The starting design was a 119-residue nanobody (VHH), modelled against helices and neighbouring loops of an NAD(P)-dependent oxidoreductase from unclassified Caldilineaceae. All structures and binding outcomes here were predicted, and none was measured.

Target sequence: MKLLITSAANPLAQFLGQQLAANHTVRFTERAPVDLPPLFSETPFAVEFAHSPLGHDMGANLLVRNMDAIIHVAEPLVTDNEYNKIDILTRCTYNLLTAAAEEGVSRLLLISTLGLMADYDPAYRVSERWRPRPNTDPYVLSKHLAEFTAREFAREQKVNVTVLRLGQIVYPDAAATTPGALPSVAAAIVAQAVENVLAAAAERWAIYHIGNESTHPHFTMSKAKAKVLV

Starting nanobody, numbered sequentially along the chain: QVQLVESGGGMVQPGGSLRLSCAASGFSISEIAMSWVRRAPGKGPEWVSYIFFLTGKALYADSVKGRFTISRDNAKNTLYLQMNSLKPEDTALYYCARKGYTSGLRYYWGQGTQVTVSS

Structure prediction before any mutation:
């Protein structure tokens, strides 16, 4: 497949692109001009990079044209203002989905957060069927708004959307981490889930919770274990 | 902490063989793509081979295809490069490498192991 991966400066985007390039052609994008280390100068495959602010102009359409799927990592830059996170994740997500629909890109994977479920009483066992409970933290709220926006495009059958709500991502160069409020998830597990979603028939609208259930048993992961972590 | 220690280099005549090893510690090689990179005298780094962790698919630079084989032993946490039909052009310092994700996206390298192919 030809894949567009957003938020290229983010470690998850880099990890996914490096792994997915085994079987896919990868284009990265980022909203600002960034000097990324040569991602793939040490590999035999070409990776494309195209800068895009994800504006409401034809730039977004040109970015997504001829892509088979979009992996919308949907992460702000380190330099982004806290108050711009809602604009960045909501407006850019809408523009990306609009461009995808107009260019006939039928498939988008949205990276979201289990932080949407963190306000539930720990005595409950929460699943993807439970209503998200965002708060006013700009990051958590912006992920909720991105999901809400994408749901409408899926409901209208303009784009098939799969949402991956991740716990705290653990990369293979990190020391052992102390569990926080969210379950951890190895980046390798996220990569496996993405590959399995891409290999399966597209679902019009699907949400998967992905994390380490053993450390945070009130987040159920059985749906992902059955369908995308086989 | 992430460490990579290469070994198995040496001097060999053209047409000879060597097997390089890379002992990894501080992470599991089963969870990340690994690569071999070489630096010939007066040259910049050149990738040699690459192995994806999910599929085990291996890729090679055109200059080494059919002569070199990358492999791994996940139980020993060790990466290998089998080098056959060596040529003088293969003379270089060989590193195993992996990408970093928490340290500004830069690569981790070992100290390297020298391979010298000469008559």
């Amino acid at each position: 497949m030809k894949l567009l991966i957003t938020s290229a400066a983010n470690p998850l985007a880099q990890f996914l692109g490096q792994q997915l390039a085994a079987n896919h052609t990868v284009r990265f994008t980022e909203r600002a001009p960034v000097d990324l280390p040569p991602l793939f100068s040490e590999t035999p495959f070409a990776v494309e990079f195209a800068h895009s602010p994800l504006g409401h102009d034809m730039g977004a359409n040109l970015l997504v044209r001829n892509m088979d799927a979009i992996i919308h990592v949907a992460e702000p830059l380190v330099t982004d203002n806290e108050y711009n996170k809602i604009d960045i994740l909501t407006r850019c997500t809408y523009n990306l989905l609009t461009a995808a629909a107009e260019e006939g890109v039928s498939r988008l994977l949205l990276i979201s957060t289990l932080g949407l479920m963190a306000d539930y009483d720990p005595a409950y066992r929460v699943s993807e069927r439970w209503r998200p409970r965002p708060n006013t933290d700009p990051y958590v709220l912006s992920k909720h708004l991105a999901e809400f926006t994408a749901r409408e495009f899926a409901r209208e059958q303009k784009v098939n959307v799969t949402v991956l709500r991740l716990g705290q991502i653990v990369y293979p160069d990190a020391a052992a981490t102390t569990p926080g409020a969210l379950p951890s998830v190895a980046a390798a597990i996220v990569a496996q889930a993405v590959e399995n979603v891409l290999a399966a028939a597209a679902e019009r609208w699907a949400i998967y919770h992905i994390g380490n259930e053993s450390t945070h048993p009130h987040f159920t992961m059985s749906k992902a274990k059955a369908k995308v972590l086989v | 902490q992430v460490q990579l220690v290469e070994s198995g280099g040496g001097m060999v005549q053209p047409g000879g063989s060597l097997r390089l090893s890379c002992a990894a510690s501080g992470f599991s090689i089963s969870e990340i793509a690994m690569s071999w990179v070489r630096r010939a005298p007066g040259k910049g780094p050149e990738w040699v081979s690459y192995i994806f962790f999910l599929t085990g698919k291996a890729l090679y630079a055109d200059s080494v295809k059919g002569r070199f084989t990358i492999s791994r032993d996940n139980a020993k946490n060790t990466l290998y490069l089998q080098m056959n039909s060596l040529k003088p052009e293969d003379t270089a310092l060989y590193y195993c490498a992996r990408k970093g994700y928490t340290s500004g996206l830069r690569y981790y390298w070992g100290q390297g192991t020298q391979v010298t192919v000469s008559s």

The nanobody's CDR3 set Y101 among the target's P11, Q14, F15 and Y171, while R98, T102 and Y108 made polar contacts with target D173. In CDR2, F52, F53 and L54 lay against the target helices carrying Q19 and A191. Framework residues V37 and W47 met the target loop around E42. This design was the first baseline.

Y50H+Y101A was predicted to impair binding severely. In the baseline, both tyrosines hydrogen-bonded to target Q18 and rested their rings on the surrounding surface. The candidate could not be placed reliably on the target. Removing the Y101 ring is a plausible cause, but its effect was not separated from that of Y50H.

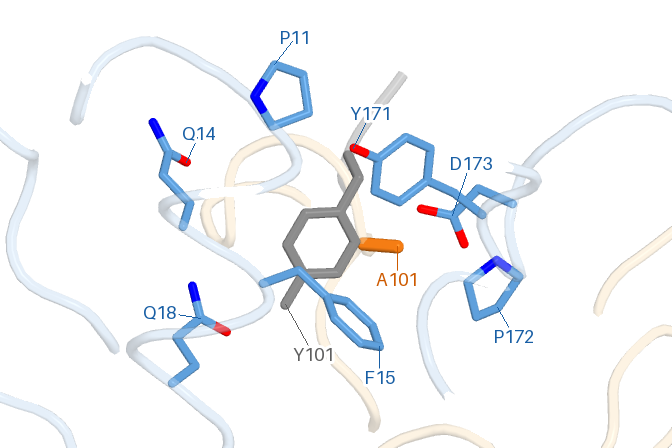
Y101A beside target P11, Q14, F15, Q18 and Y171, with the old side chain gray, the new one orange and target residues blue. Here and below, any dashes link polar atoms that lie close in one sampled model; only those that persist from model to model count as bonds in the text.

T55S left predicted binding about the same and was not kept. This CDR2 threonine only grazed target N23, and serine was similarly peripheral to A22 and N23, so the lost methyl group probably had little to do at the interface.

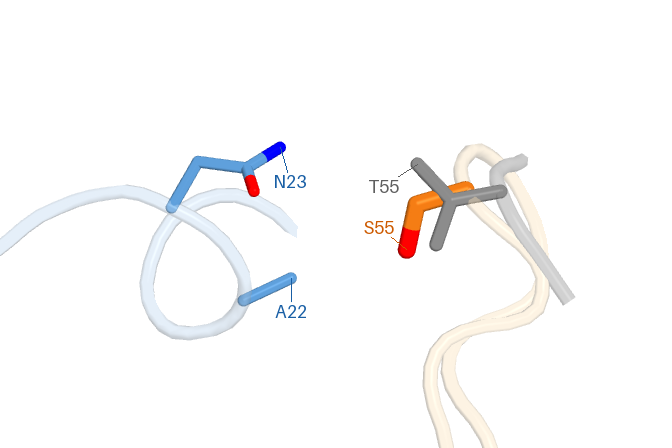
T55S near target A22 and N23.

Y50V+T102V ranked higher and became the baseline. At CDR2 position 50, valine gave up the tyrosine's hydrogen bond to target Q18 and its contacts with T43 and F45, meeting F40 instead. V102 lost the side-chain hydrogen bond to target D173 but kept the backbone one and reached A174. Binder A33 and K99 gained hydrogen bonds to target Q19 and Q14, respectively. Pairing valine with the nonpolar ring of target F40 may have helped, though neither mutation was tested alone.

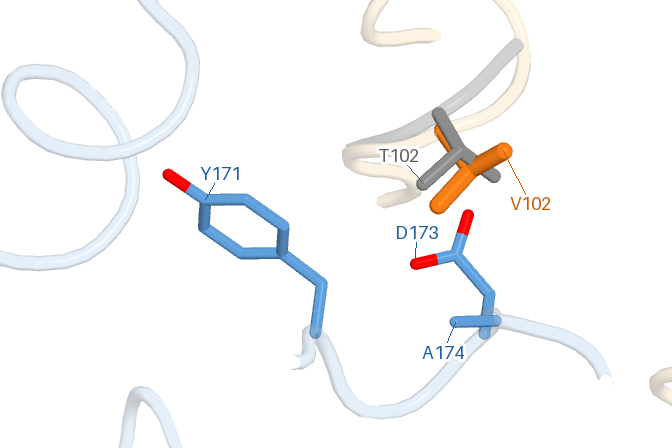
T102V with target Y171, D173 and A174.

Predicted binding was stronger with Y107H, which was carried forward. In the baseline, this CDR3 tyrosine hydrogen-bonded to the target backbone at L39, F40 and S41. Histidine bonded to the backbone of P38 instead and stayed against F40 and S41, while binder K99 gained contact with target L39. The smaller polar ring may fit this loop better.

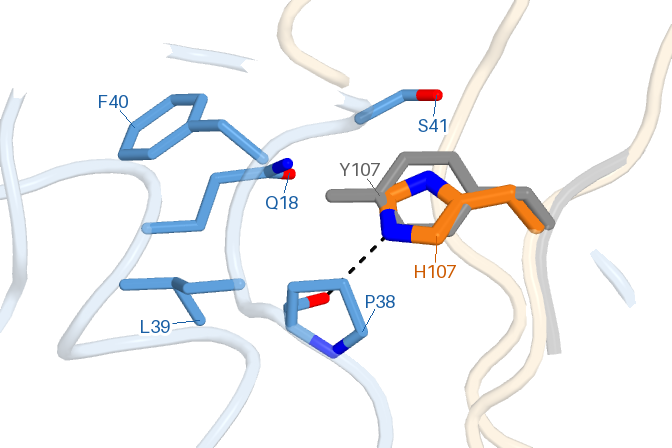
Y107H alongside target P38, L39, F40 and S41.

The calculation strongly disfavored G104I+L105M. In CDR3, G104 had just brushed target P37, and L105 had nestled against P11, Q14 and P37. No dependable binding arrangement emerged for the candidate. A branched side chain in place of glycine could restrict the loop's shape, or methionine could fit less well than leucine.

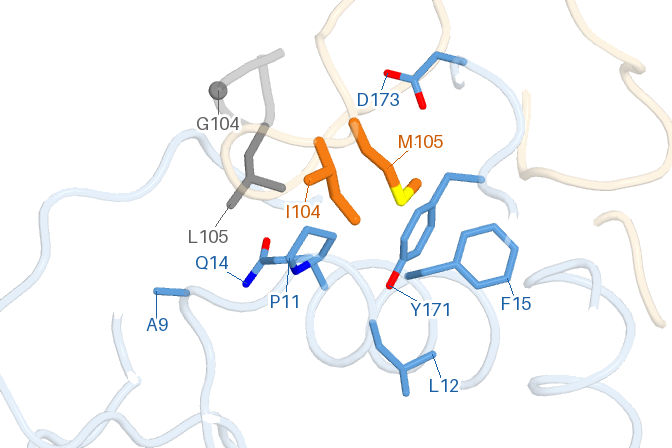
G104I+L105M overlaid on the baseline pose, near target P11, Q14 and F15.

Y101F made no appreciable difference to predicted binding, and the baseline stood. Phenylalanine retained contact with target Q14, F15 and Y171 and the backbone hydrogen bond to D173. The bond to Q18 and the P11 contact disappeared, as did the bond from binder K99 to target Q14. The tyrosine hydroxyl therefore appeared dispensable.

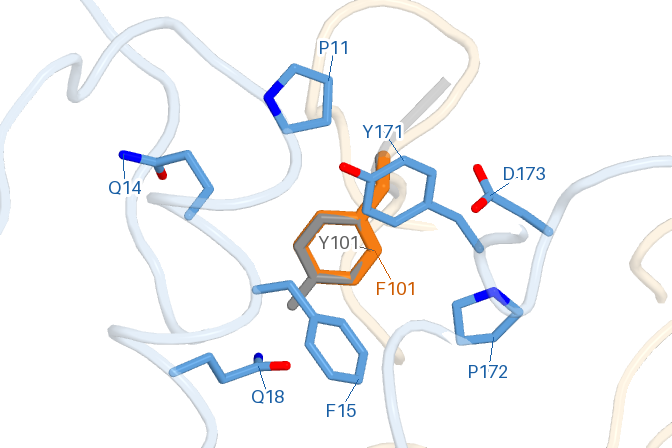
Y101F among target P11, Q14, F15, Q18 and Y171.

For F52L+R98Y, the predicted effect was negative. Leucine at CDR2 position 52 still met target A22 and F40 but no longer reached A21. In CDR3, tyrosine replaced arginine's salt bridge to target D173 with only a glancing contact, and binder V2 and Y108 also lost interactions with that aspartate. Removing its charged partner may have been costly, but the smaller side chain at 52 could share the blame.

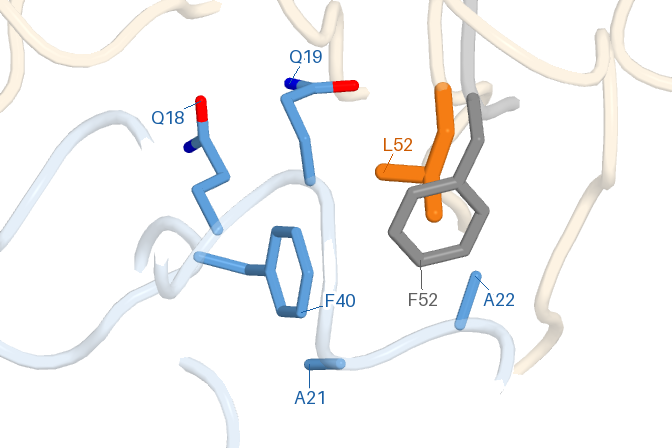
F52L next to target A21, A22 and F40.

F27M+G104Q+L105I ranked far lower. Binder F27 in CDR1 had leaned on target P172, while G104 and L105 lay by target P37. The candidate's placement was too uncertain to give new contacts. Like the earlier pair at 104 and 105, it suggested a sensitive stretch of CDR3 without showing which residue mattered.

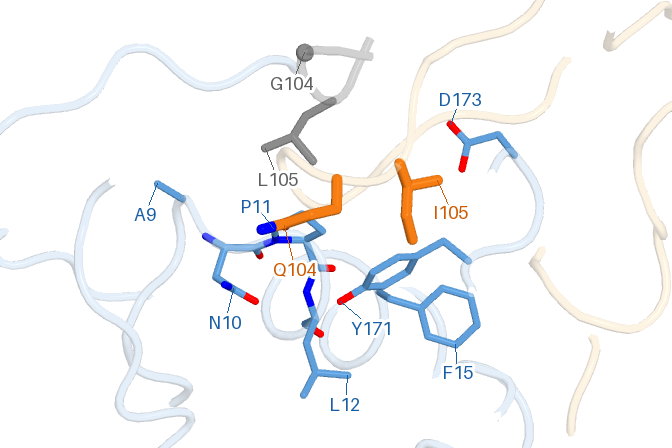
G104Q+L105I superimposed on the baseline pose, with target N10, P11, L12 and F15.

K57R+Y101F ranked level with the baseline and was not adopted. In CDR2, arginine preserved lysine's hydrogen bond to the backbone of target A22 and added one to N23. F101 again lost the bond to target Q18 while holding the ring's place. Since Y101F alone had been neutral, arginine's extra bond seemed to bring little.

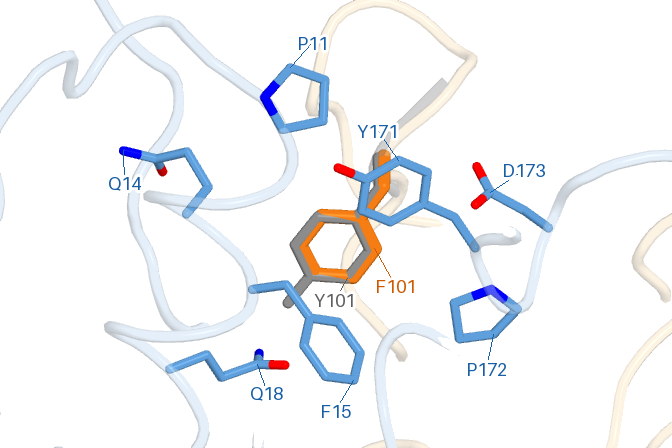
Y101F surrounded by target P11, Q14, F15 and Y171.

Predicted binding was much weaker with L54T alone. This CDR2 leucine had lain against target A191 and Q192, whereas threonine only skimmed Q19. Contacts from binder W47 to target E42 and from binder V102 to target Y171 were also lost. The shorter, more polar side chain probably could not reach the helix that leucine covered, loosening the fit elsewhere.

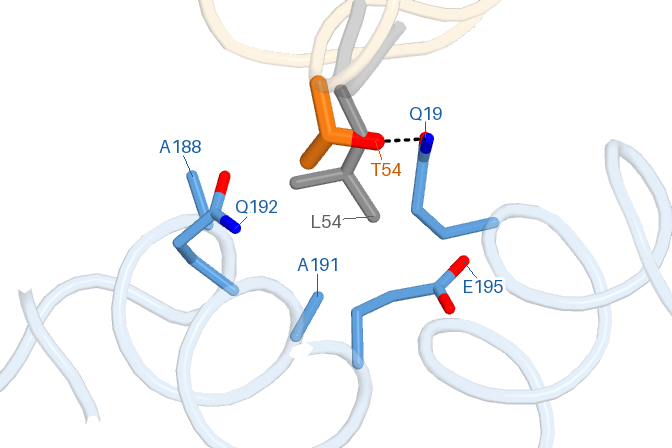
L54T with target Q19, A191, Q192 and E195.

Y101K had a strongly negative predicted effect. The tyrosine had filled the space among target P11, Q14, F15 and Y171, and with lysine the complex could not be modelled with confidence. Set beside the neutral Y101F, this single mutation suggested a need for a broad aromatic ring. A flexible, positively charged chain was no substitute, even with target D173 nearby.

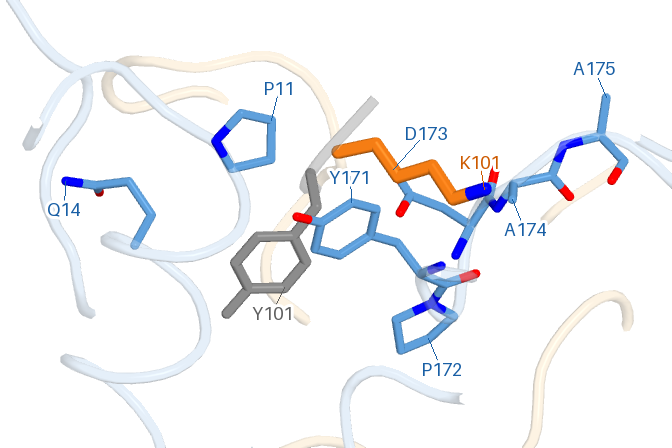
Y101K laid onto the baseline pose, near target P11, Q14, Y171 and D173.

A97S+Y101P was heavily disfavored by the calculation. A97, at the base of CDR3, had made only marginal contact with target S41, and the candidate had no trustworthy pose to compare. Proline at 101 removes both the aromatic ring and the backbone NH, which could disrupt the packing and the bond to target D173, although A97S may also have contributed.

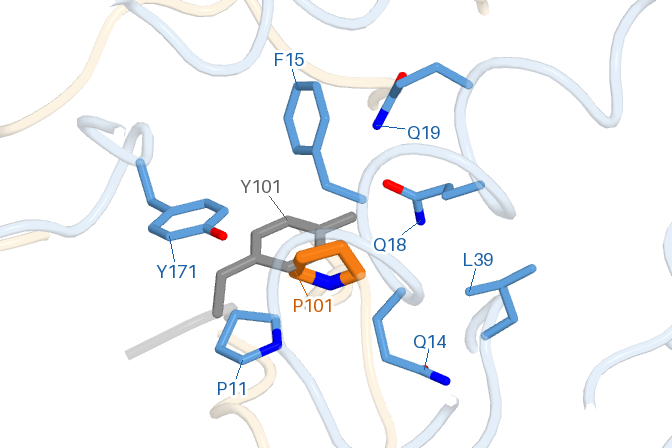
Y101P placed on the baseline pose, among target P11, Q14, F15, Q18 and Y171.

F53L was predicted to impair binding. The CDR2 phenylalanine had spanned target F15, Q19 and A188, and leucine kept Q19 and A188 but lost F15. A new contact between binder L54 and target E195 did not make up the difference. The ring's reach to another aromatic residue was the likely advantage.

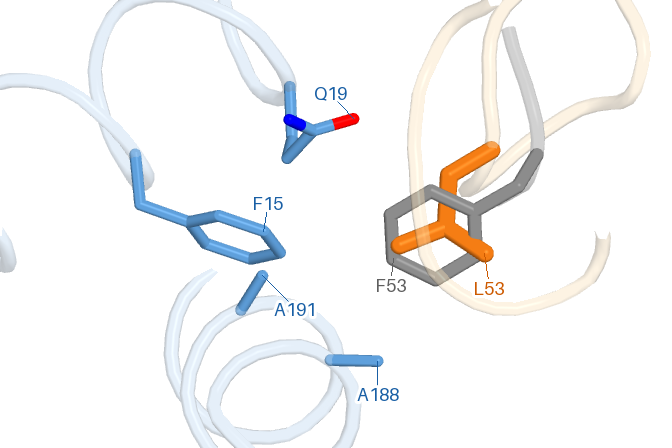
F53L facing target F15, Q19, A188 and A191.

A33G+G100N+V102T was favored by the calculation and became the baseline. In CDR1, glycine exchanged alanine's packing against target Q18 for a backbone hydrogen bond, and binder F52 gained contact with Q18. N100, like the glycine before it, scarcely met target D173. Restoring T102 recovered its side-chain hydrogen bond to D173, while binder Y108 lost its own. The new bonds may explain the gain, but no single mutation could be credited.

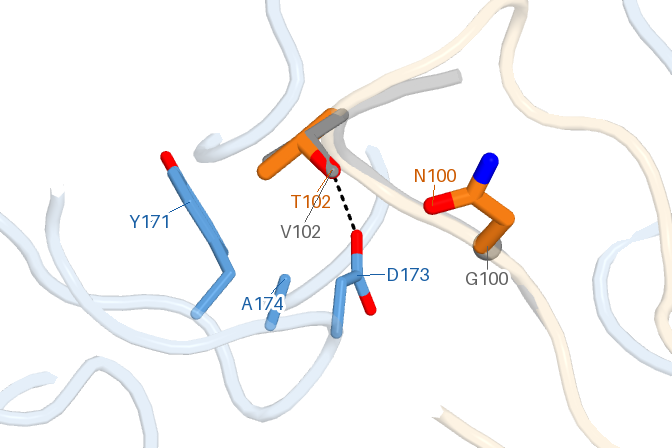
G100N+V102T beside target Y171, D173 and A174.

With E31R+T102R, predicted binding was far weaker. E31 in CDR1 had touched target A188, and T102 had sat against Y171 while bonding to D173. The prediction gave no reliable arrangement for the candidate. Arginine may be too bulky at 102, where threonine and valine had both been accommodated, but the charge reversal at 31 is another possible cause.

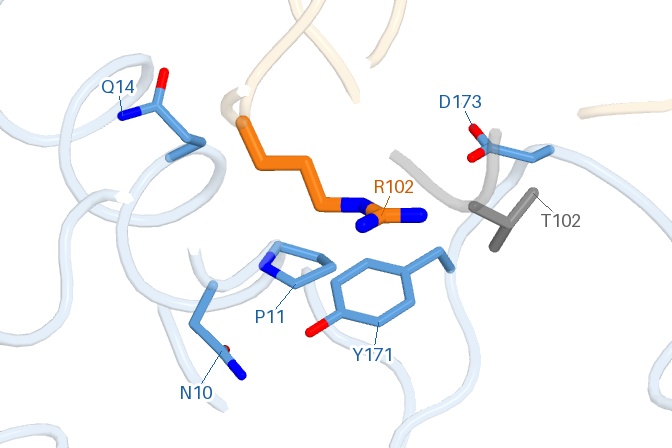
T102R overlaid on the baseline pose, with target P11, Q14, Y171 and D173.

F27W+Y101V+R106M ranked far below the baseline. Binder F27 had contacted target P172 and Y101 the patch around target F15, whereas R106 in CDR3 had no consistent partner. New contacts could not be assigned with confidence. The result fitted a need for an aromatic ring at 101, without clearing the other mutations.

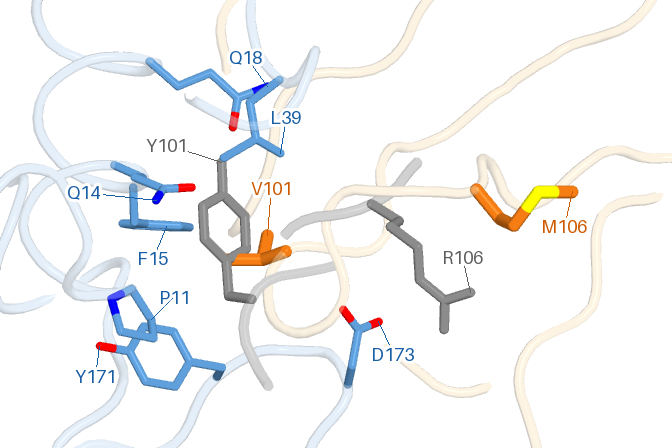
Y101V+R106M with target P11, Q14, F15, L39 and Y171.

V50Y+F53I+T102S was predicted to impair binding greatly. Y50 returned to target Q18 and F45 in place of valine's contact with F40, and binder G33 lost its bond to Q18. I53 lost target F15, as leucine had. S102 kept its hydrogen bonds to target D173 but, lacking threonine's methyl group, no longer met Y171. Framework V37 also lost target S41 and E42. These losses may have added together, and their shares were not separated.

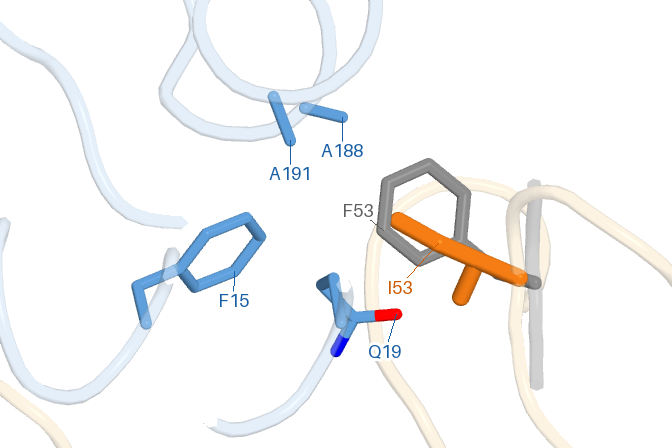
F53I near target F15, Q19, A188 and A191.

The best design was A33G+Y50V+G100N+Y107H, with position 102 back at its original threonine. It ranked far higher than the start, and its interface was predicted with confidence.

Final sequence: QVQLVESGGGMVQPGGSLRLSCAASGFSISEIGMSWVRRAPGKGPEWVSVIFFLTGKALYADSVKGRFTISRDNAKNTLYLQMNSLKPEDTALYYCARKNYTSGLRHYWGQGTQVTVSS

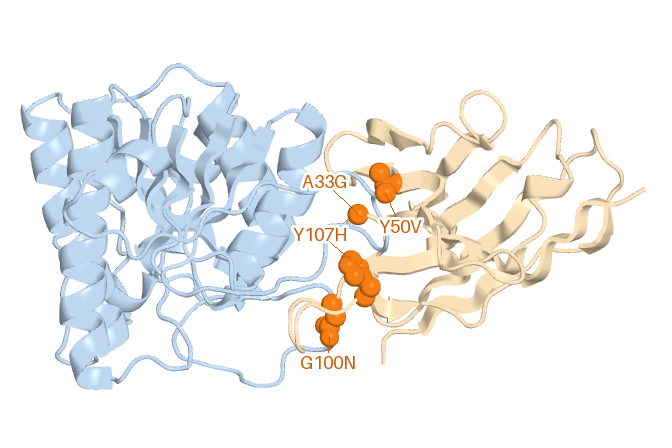
The final complex, with the target pale blue, the nanobody pale orange and side chains that differ from the start as orange spheres.

For this target, the predictions favor a binder that covers the helical surface with aromatic and nonpolar side chains. Single mutations gave the clearest guidance: tyrosine or phenylalanine at binder position 101 for the patch around target F15 and Y171, phenylalanine at 53 to reach F15, and leucine at 54 against A191 and Q192. Along the target loop from P38 to S41, histidine at binder 107 was preferred to tyrosine.

Evidence from combined mutations was less direct. It favors valine at binder 50 against target F40, F52 beside it, R98 as a charged partner for target D173, and a compact branched residue, threonine or valine, at 102. Binder G33 and N100 were supported only together with T102. Framework V37, W47 and W109 lined the target loop around E42 but were never varied.

The predictions argue against nonaromatic residues at binder 53 or 101 and a short polar one at 54, and they advise caution in replacing G104 and L105 together. Hydrogen bonds alone were a poor guide, since bonds were lost at 101 and added at 57 with little predicted effect.